The target is a MarR family transcriptional regulator from Paenibacillus.

Target sequence: MHEEGTTTERLMRAFKLFNKAEWHRRSIEGHKPSELHVMMVLIRSMKREKQGLMVSEISNMLHVTSPTITQLIKGMESKGLVTRNADPEDRRVIRIALTDKGIAVTKKAKAVMTEYFNGLIEYLGEEDSEKLAGLLTKVHTYFQDNPPIPWREIEKRTSGDDHE

Starting minibinder sequence: METFEEILERAKSPNELLFMLADHPDLDEEFKETVFQMLGVMPFFGDEISPFLREYFFEQFARIAADDPELRRKFEAFIEAYERLSQ

Predicted complex (target, then binder):
């Protein structure tokens, strides 16, 4: 079962197939992607910031305005995923922290993703999986350093039969 | 509830557009699914979508809306707002 075509064609097809995969969506079952983003930021910070993060810190890390984060936090609080804590050194400062439920949800999402990737490693084999991880890292670096020409710019440059 | 157009005007970053639109009750399911996928490919959160993936998703928007003029107009408005905010 070998794919046909040039290396360029095979690689482009592989990227299209990978980008259409919904493997990551299953790890967020029952929760909004935006909620999981906030919870991932909070769980990463728990060791350093045991009382949680200020809304402004979450806003900066996610590149989303504080009013939007605040509205999201209100919904998450009503679902029992987060709590607001007064900062022990300044009671006027409020920090957002995961509840036990929020931690469990976050850990479940990570575990589902881990289980999925372990199945992939068993399928590909360790050696090929390590090669793939290395190649994907190189691809990421290349695309960061060589961003594509925006689609609209390509349309401007196209000549010939665009209007036919 | 905020309309699609009000969100496009109020959002201050590309990530904010994705956060605000991903589960908006009044948007077409295909539109929301594509926004949801854009959020889901961000690497464990907090990062921007790479320029390569951004253009891939923009092409997918055009393909999805090929036969639906209203959906196409929404995708074009979203793309324009996203690009403006990415500067």
């Amino acid at each position: 079962m070998h794919e046909e075509g040039t290396t360029t064609e095979r690689l482009m097809r592989a990227f299209k197939l990978f980008n259409k995969a919904e493997w990551h969506r299953r790890s967020i079952e029952g929760h909004k992607p935006s909620e999981l983003h906030v919870m991932m930021v909070l769980i990463r910070s728990m060791k350093r910031e045991k009382q949680g993060l200020m809304v402004s810190e979450i806003s900066n890390m996610l590149h989303v305005t504080s009013p939007t984060i605040t509205q999201l936090i209100k919904g998450m609080e009503s679902k029992g995923l987060v709590t607001r804590n007064a900062d022990p050194e300044d009671r006027r400062v409020i920090r957002i922290a995961l509840t036990d439920k929020g931690i469990a949800v976050t850990k479940k999402a990570k575990a589902v993703m881990t289980e999925y990737f372990n199945g992939l490693i068993e399928y590909l084999g360790e050696e090929d999986s390590e090669k793939l991880a290395g190649l994907l890292t190189k691809v990421h670096t290349y695309f960061q350093d060589n961003p594509p020409i925006p689609w609209r710019e390509i349309e401007k440059r196209t000549s010939g039969d665009d209007h036919e | 509830m905020e309309t699609f157009e009000e969100i496009l005007e109020r959002a201050k970053s590309p990530n904010e557009l994705l956060f605000m639109l991903a589960d908006h009750p009044d948007l077409d399911e295909e539109f929301k699914e594509t926004v949801f996928q854009m959020l889901g490919v961000m690497p464990f959160f907090g990062d921007e979508i790479s320029p390569f993936l951004r253009e891939y998703f923009f092409e997918q928007f055009a393909r999805i809306a090929a036969d639906d003029p209203e959906l196409r107009r929404k995708f074009e408005a979203f793309i324009e707002a996203y690009e403006r905010l990415s500067q």

All structures and outcomes described here are computed predictions, and none has been measured in an experiment.

Candidate 1. What does F19L+E83R do to the starting design, the first parent? In binder helix 2, F19 lies against target S34, H37, L62, V64 and L72, while E83 in helix 5 forms a salt bridge with target R152.

Result: The pair is predicted to be strongly deleterious, and the parent stays. The binder cannot be placed reliably, so its new contacts are unknown. Leucine may underfill the ring's space and arginine may repel R152, but the two effects are not separated.

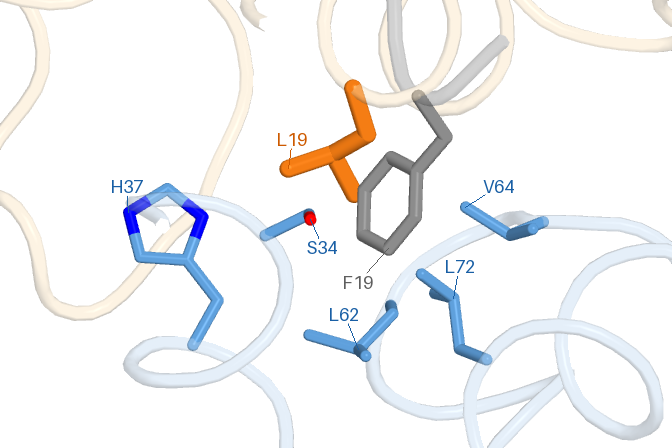
F19L beside target S34, H37, L62, V64 and L72, with the old side chain gray, the new one orange and target residues blue. Only one of the repeated predictions is pictured each time, with dashes for its possible hydrogen bonds; some don't hold up in repeat predictions, and the text doesn't count them.

Candidate 2. How does E55A+E76R compare with the parent? E55 in binder helix 4 rests on target P148 and P150 and hydrogen-bonds to the W151 backbone. E76 in helix 5 has no lasting contact with the target.

Result: The change is predicted to be neutral and is not kept. A55 only grazes P148, R76 finds no partner, and binder E83 loses its salt bridge to target R152. The lost contacts seem dispensable in this setting.

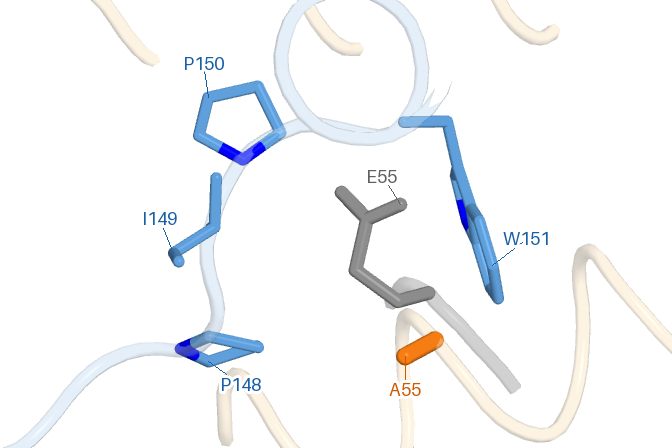
E55A with target P148, I149, P150 and W151.

Candidate 3. What happens with P51A+E55S, both in binder helix 4? P51 sits against target P147 and P148, and E55 meets target P148, P150 and W151.

Result: A strongly deleterious effect is predicted, with no dependable model of the complex. Since alanine is tolerated at position 55, suspicion falls on the loss of P51, whose rigid ring may both shape the helix and fit the target prolines. Neither mutation is tested alone.

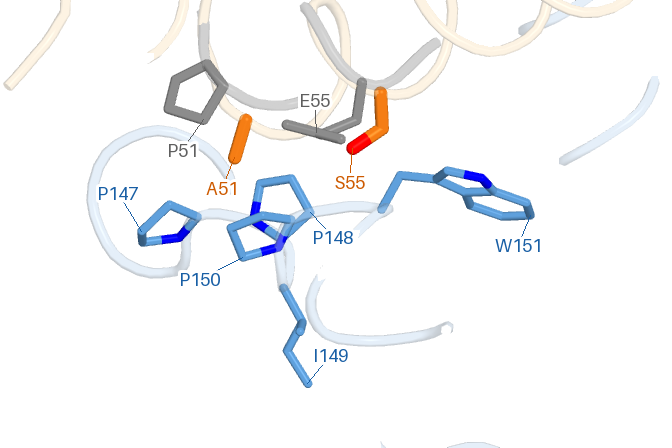
P51A+E55S laid onto the parent's pose, near target P147, P148, I149, P150 and W151.

Candidate 4. What is the effect of H24Q+F52E? The binder's H24 is a loop residue with no consistent target partner, while F52 in helix 4 nestles against target F15 and F143.

Result: This candidate is predicted to be strongly deleterious, and its position on the target is uncertain. Burying a carboxylate among aromatic rings is costly, which makes F52E the likelier cause, though H24Q may contribute.

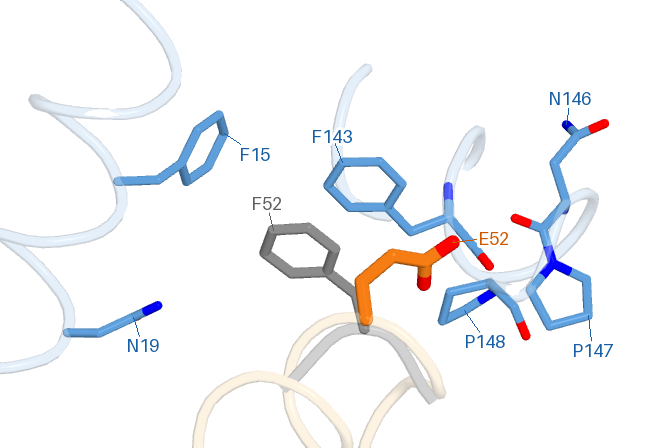
F52E laid onto the parent's pose, with target F15, N19, F143, N146, P147 and P148.

Candidate 5. How does the binder respond to M20H+L53N? M20 in helix 2 brushes target T68, and L53 in helix 4 brushes target N19.

Result: The mutations are predicted to be neutral together, so the parent stands. H20 leans on T68 and hydrogen-bonds to it, while N53 stays at the fringe of N19. Binder E16 loses contact with target V64, which may offset the new bond.

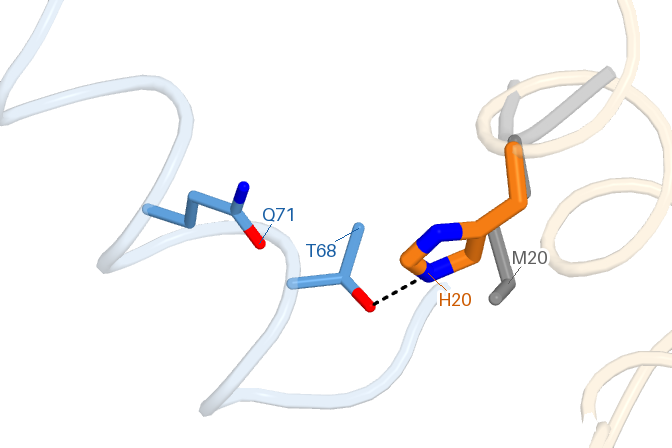
M20H next to target T68 and Q71.

Candidate 6. What follows from G40L+E55F? G40 in binder helix 3 only just reaches target H24. E55 contacts target P148 and P150 and bonds to the W151 backbone.

Result: G40L+E55F is predicted to be beneficial and becomes the parent. L40 fits against target R25, I28 and P33, and F55 gives up the hydrogen bond to lie on target P148 and I154. Binder F45 and I79 also gain contacts with target V41 and W151, respectively. More buried nonpolar surface is a plausible reason, although neither mutation can take the credit alone.

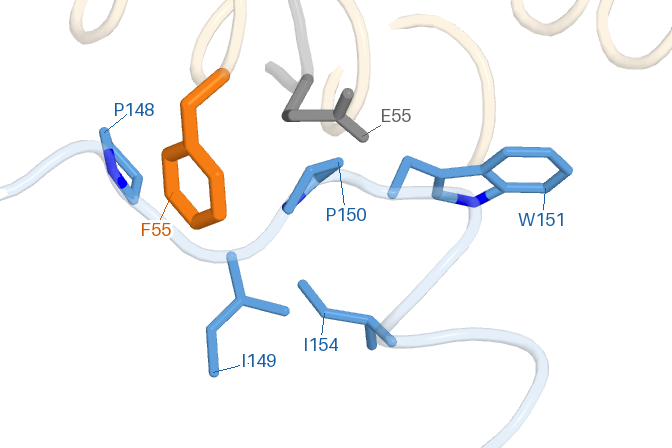
E55F with target P148, I149, P150, W151 and I154.

Candidate 7. Where does L40D+E83L rank? Binder L40 touches target R25, I28 and P33, and in this parent E83 merely skims target P150, W151 and R152.

Result: It is predicted to be neutral and is not carried forward. D40 still lies against R25 and adds a hydrogen bond to the target S27 backbone, while L83 makes no regular contact. Polar interactions may make up for the leucine's lost packing.

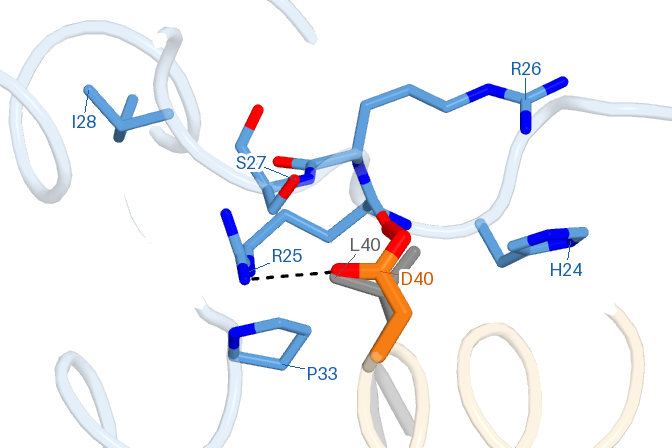
L40D among target H24, R25, R26, S27, I28 and P33.

Candidate 8. What does Q37V+Q87D do? Q37 in binder helix 3 makes glancing contact with target E22, and Q87, at the binder's C-terminus, has no settled partner.

Result: The combination is predicted to be deleterious. V37 now rests on target H24 and D87 remains unengaged, so the contacts do not explain the decline. Valine's low helix propensity is one possibility.

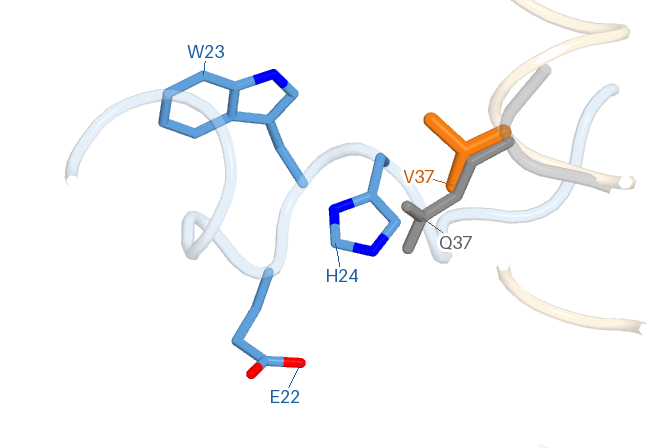
Q37V beside target E22, W23 and H24.

Candidate 9. How does S13Y+S50T fare? Both serines are in binder loops. S13 touches target H63 and hydrogen-bonds to its backbone, while S50 lightly contacts target H140 and Q144.

Result: Predicted to be strongly deleterious, this variant yields no trustworthy binding geometry. A bulky tyrosine may not fit where serine approaches the target backbone, although a contribution from S50T cannot be excluded.

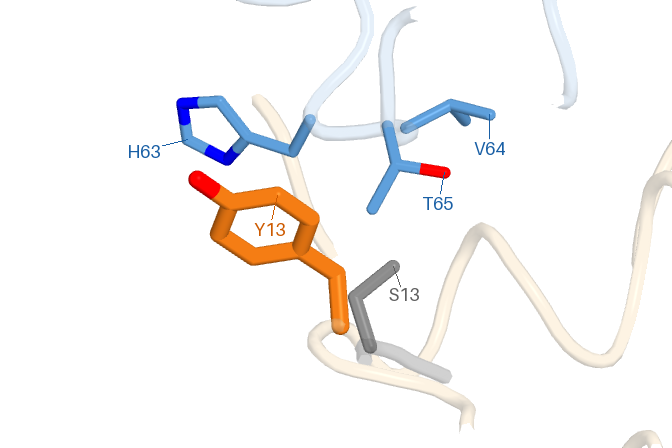
S13Y with target H63, V64 and T65.

Candidate 10. What happens with A22E alone? A22 sits in binder helix 2 and makes no sustained contact with the target.

Result: The mutation is predicted to be strongly beneficial and joins G40L+E55F in the new parent. E22 lies along target K32 and S34 and hydrogen-bonds to both the backbone and the side chain of S34, while binder D23 loses its contact with K32. The gain probably comes from a carboxylate reaching hydrogen-bond donors next to a positive lysine, which alanine cannot do.

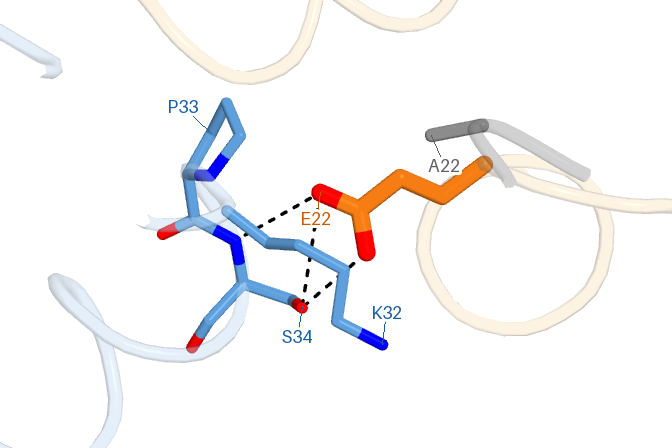
A22E near target K32, P33 and S34.

Candidate 11. How does M42Q+F52Y compare? M42, in a binder loop, lies on target H37, and F52 here contacts target F15, V139 and F143.

Result: These mutations are predicted to be deleterious as a pair. Q42 still meets H37, but Y52 retains only F143, and other contacts are both gained and lost. The added hydroxyl may suit this nonpolar patch poorly, though the more polar residue at position 42 could also matter.

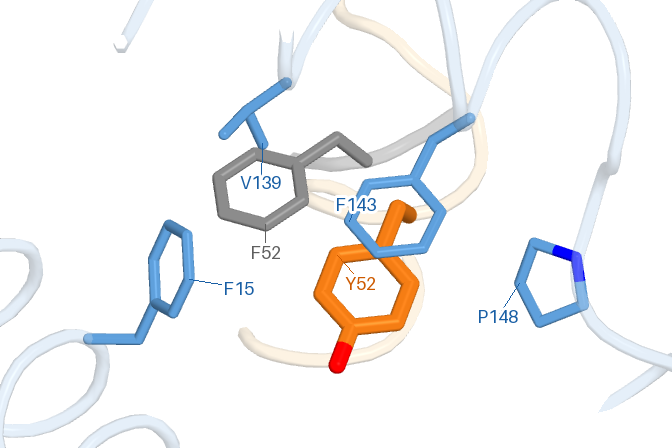
F52Y with target F15, V139, F143 and P148.

Candidate 12. What is the effect of F36S+F55E? F36 in binder helix 3 rests against target P33, and F55 in helix 4 against target P148.

Result: The pair is predicted to be beneficial, so the parent now carries A22E+F36S+G40L, with position 55 back to glutamate. S36 hardly reaches P33, while E55 contacts target P150 and bonds to the W151 backbone again. Binder Y56 gains a hydrogen bond to the target N19 backbone and I79 meets target R152, as some packing is lost elsewhere. The backbone bonds may outweigh the lost aromatic contacts, but each mutation's share is unknown.

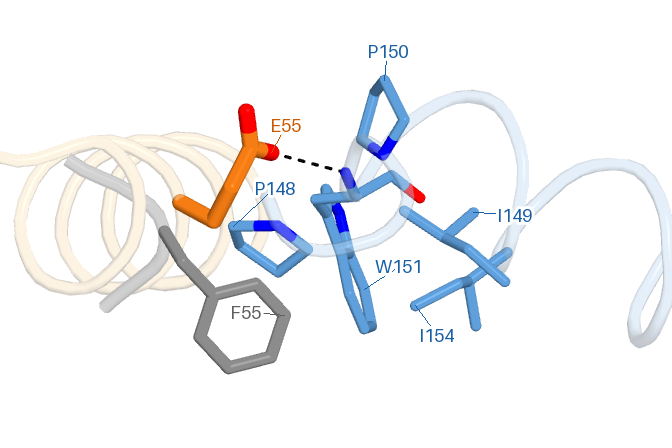
F55E beside target P148, I149, P150, W151 and I154.

Candidate 13. What does shortening a side chain by one carbon with E55D do? Binder E55 touches target P150 and hydrogen-bonds to the W151 backbone.

Result: E55D is predicted to be deleterious. D55 only brushes W151, binder P51 parts from target P147, and binder I79 and E83 both lose target R152. Aspartate seems too short for the bond, yet alanine also lacks it in candidate 2 without penalty. A poorly placed charge, lower helix propensity or the different parent may account for the contrast.

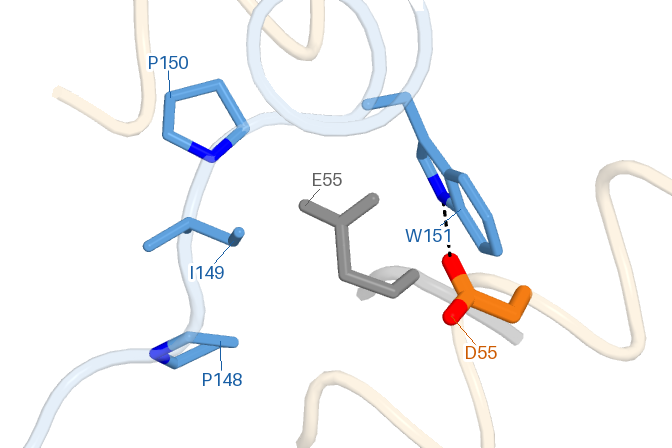
E55D with target P148, I149, P150 and W151.

Candidate 14. How does the design respond to Y56S? Y56 in binder helix 4 lies against target N19 and hydrogen-bonds to its backbone.

Result: Serine here is predicted to be neutral, and the parent is unchanged. S56 keeps the N19 contact without the bond, and binder S13 regains its packing against target H63. Neither the ring nor its hydrogen bond appears essential.

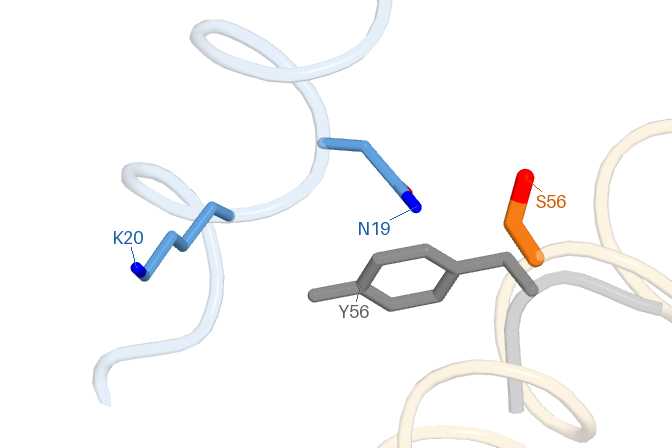
Y56S next to target N19 and K20.

Candidate 15. What follows from E16V+E33I? E16 in binder helix 2 lies on target V64 and T65 and hydrogen-bonds to the T65 backbone and the T65 and T68 side chains. E33 in helix 3 grazes target R25.

Result: The outcome is predicted to be strongly deleterious. V16 keeps only V64, I33 has no stable partner, and binder K12 loses T65. Valine's side chain cannot accept hydrogen bonds, so the loss of that network is the likeliest cause, though E16V is not tested separately.

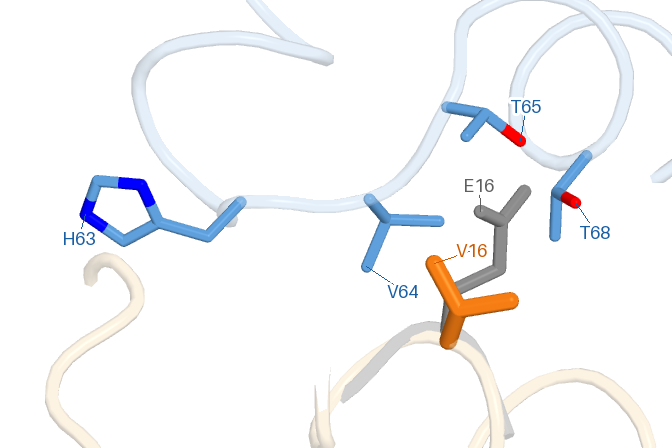
E16V with target H63, V64, T65 and T68.

Candidate 16. Where does E22D+Y56Q rank? Binder E22 contacts target K32 and bonds to the S34 backbone and side chain, and Y56 touches target N19 and bonds to its backbone.

Result: The variant is predicted to be neutral and is not adopted. D22 reproduces the glutamate's contacts and Q56 touches and hydrogen-bonds to N19, although binder D23 loses a salt bridge to K32 and P51 loses target P147. Either acidic side chain apparently reaches S34.

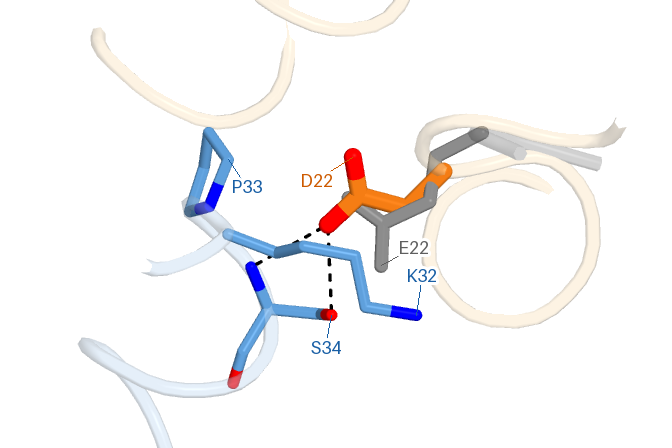
E22D near target K32, P33 and S34.

Candidate 17. What happens with F19H+P43K? Binder F19 is surrounded by target S34, H37, L62, V64 and L72, and P43, in a binder loop, makes slight contact with H37.

Result: Together they are predicted to be strongly deleterious, and no reliable complex emerges. As with leucine in candidate 1, histidine may be a poor substitute for a large nonpolar ring. Both cases include a second mutation, however, and P43K could alter the loop.

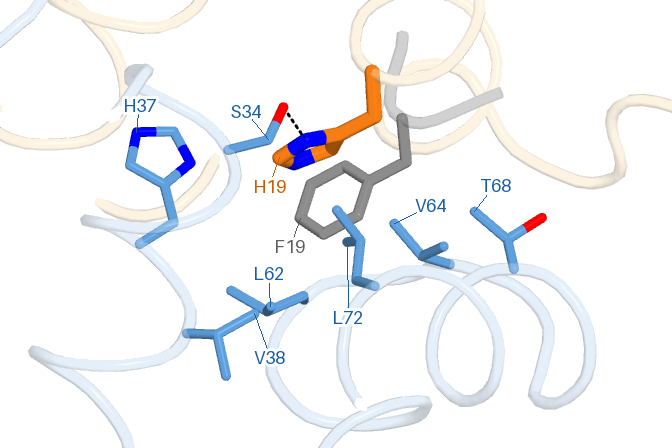
F19H among target S34, H37, V38, L62, V64, T68 and L72.

Candidate 18. How does E22A compare with the parent? Binder E22 lies along target K32 and S34 and hydrogen-bonds to the latter.

Result: The return to alanine is predicted to be deleterious, and the parent stays. A22 holds none of these contacts. This agrees with candidate 10 and supports the inference that the carboxylate is what helps here.

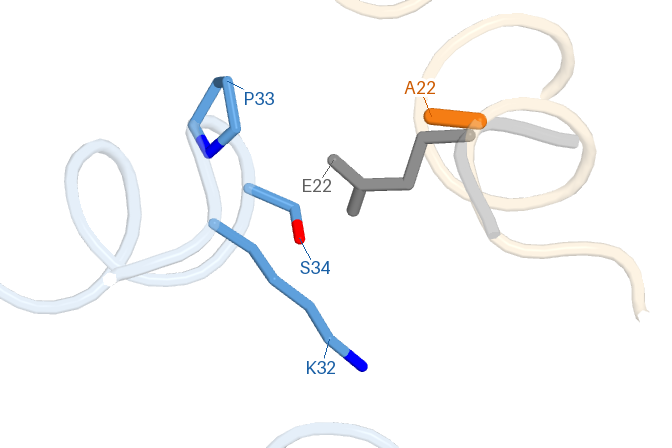
E22A with target K32, P33 and S34.

The best design overall is candidate 12, which differs from the start by A22E+F36S+G40L. It is predicted to be far better than the starting design, and its interface is modelled with confidence.

Final sequence: METFEEILERAKSPNELLFMLEDHPDLDEEFKETVSQMLLVMPFFGDEISPFLREYFFEQFARIAADDPELRRKFEAFIEAYERLSQ

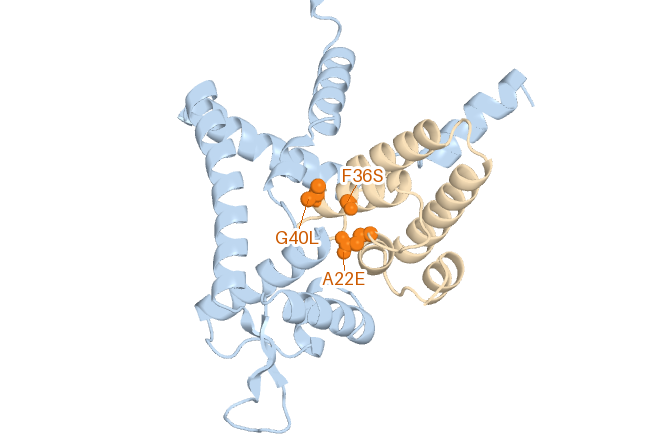
The whole final complex, with the target pale blue, the binder pale orange and the side chains that differ from the start as orange spheres.

Against this target, the predictions favor a binder that combines nonpolar rings with well-placed carboxylates. The rings are binder F19, against target H37, L62, V64 and L72, and binder F52, against target F15 and F143. The carboxylates each reach the target backbone: E16 at T65, glutamate or aspartate at position 22 at S34, and E55 at W151. Small S13 beside target H63 and rigid P51 beside target P147 and P148 also appear worth keeping. Single mutations support the acid at position 22 and glutamate over aspartate at 55, whereas the other preferences are inferred from pairs.

There is more freedom at binder position 56, which accepts tyrosine, serine or glutamine, and at 40, where leucine and aspartate both reach target R25. Position 36 does not seem to need a ring. The predictions argue against smaller or polar replacements for F19, added polarity at F52, bulk at S13, nonpolar residues at 16 or 22, and aspartate at 55.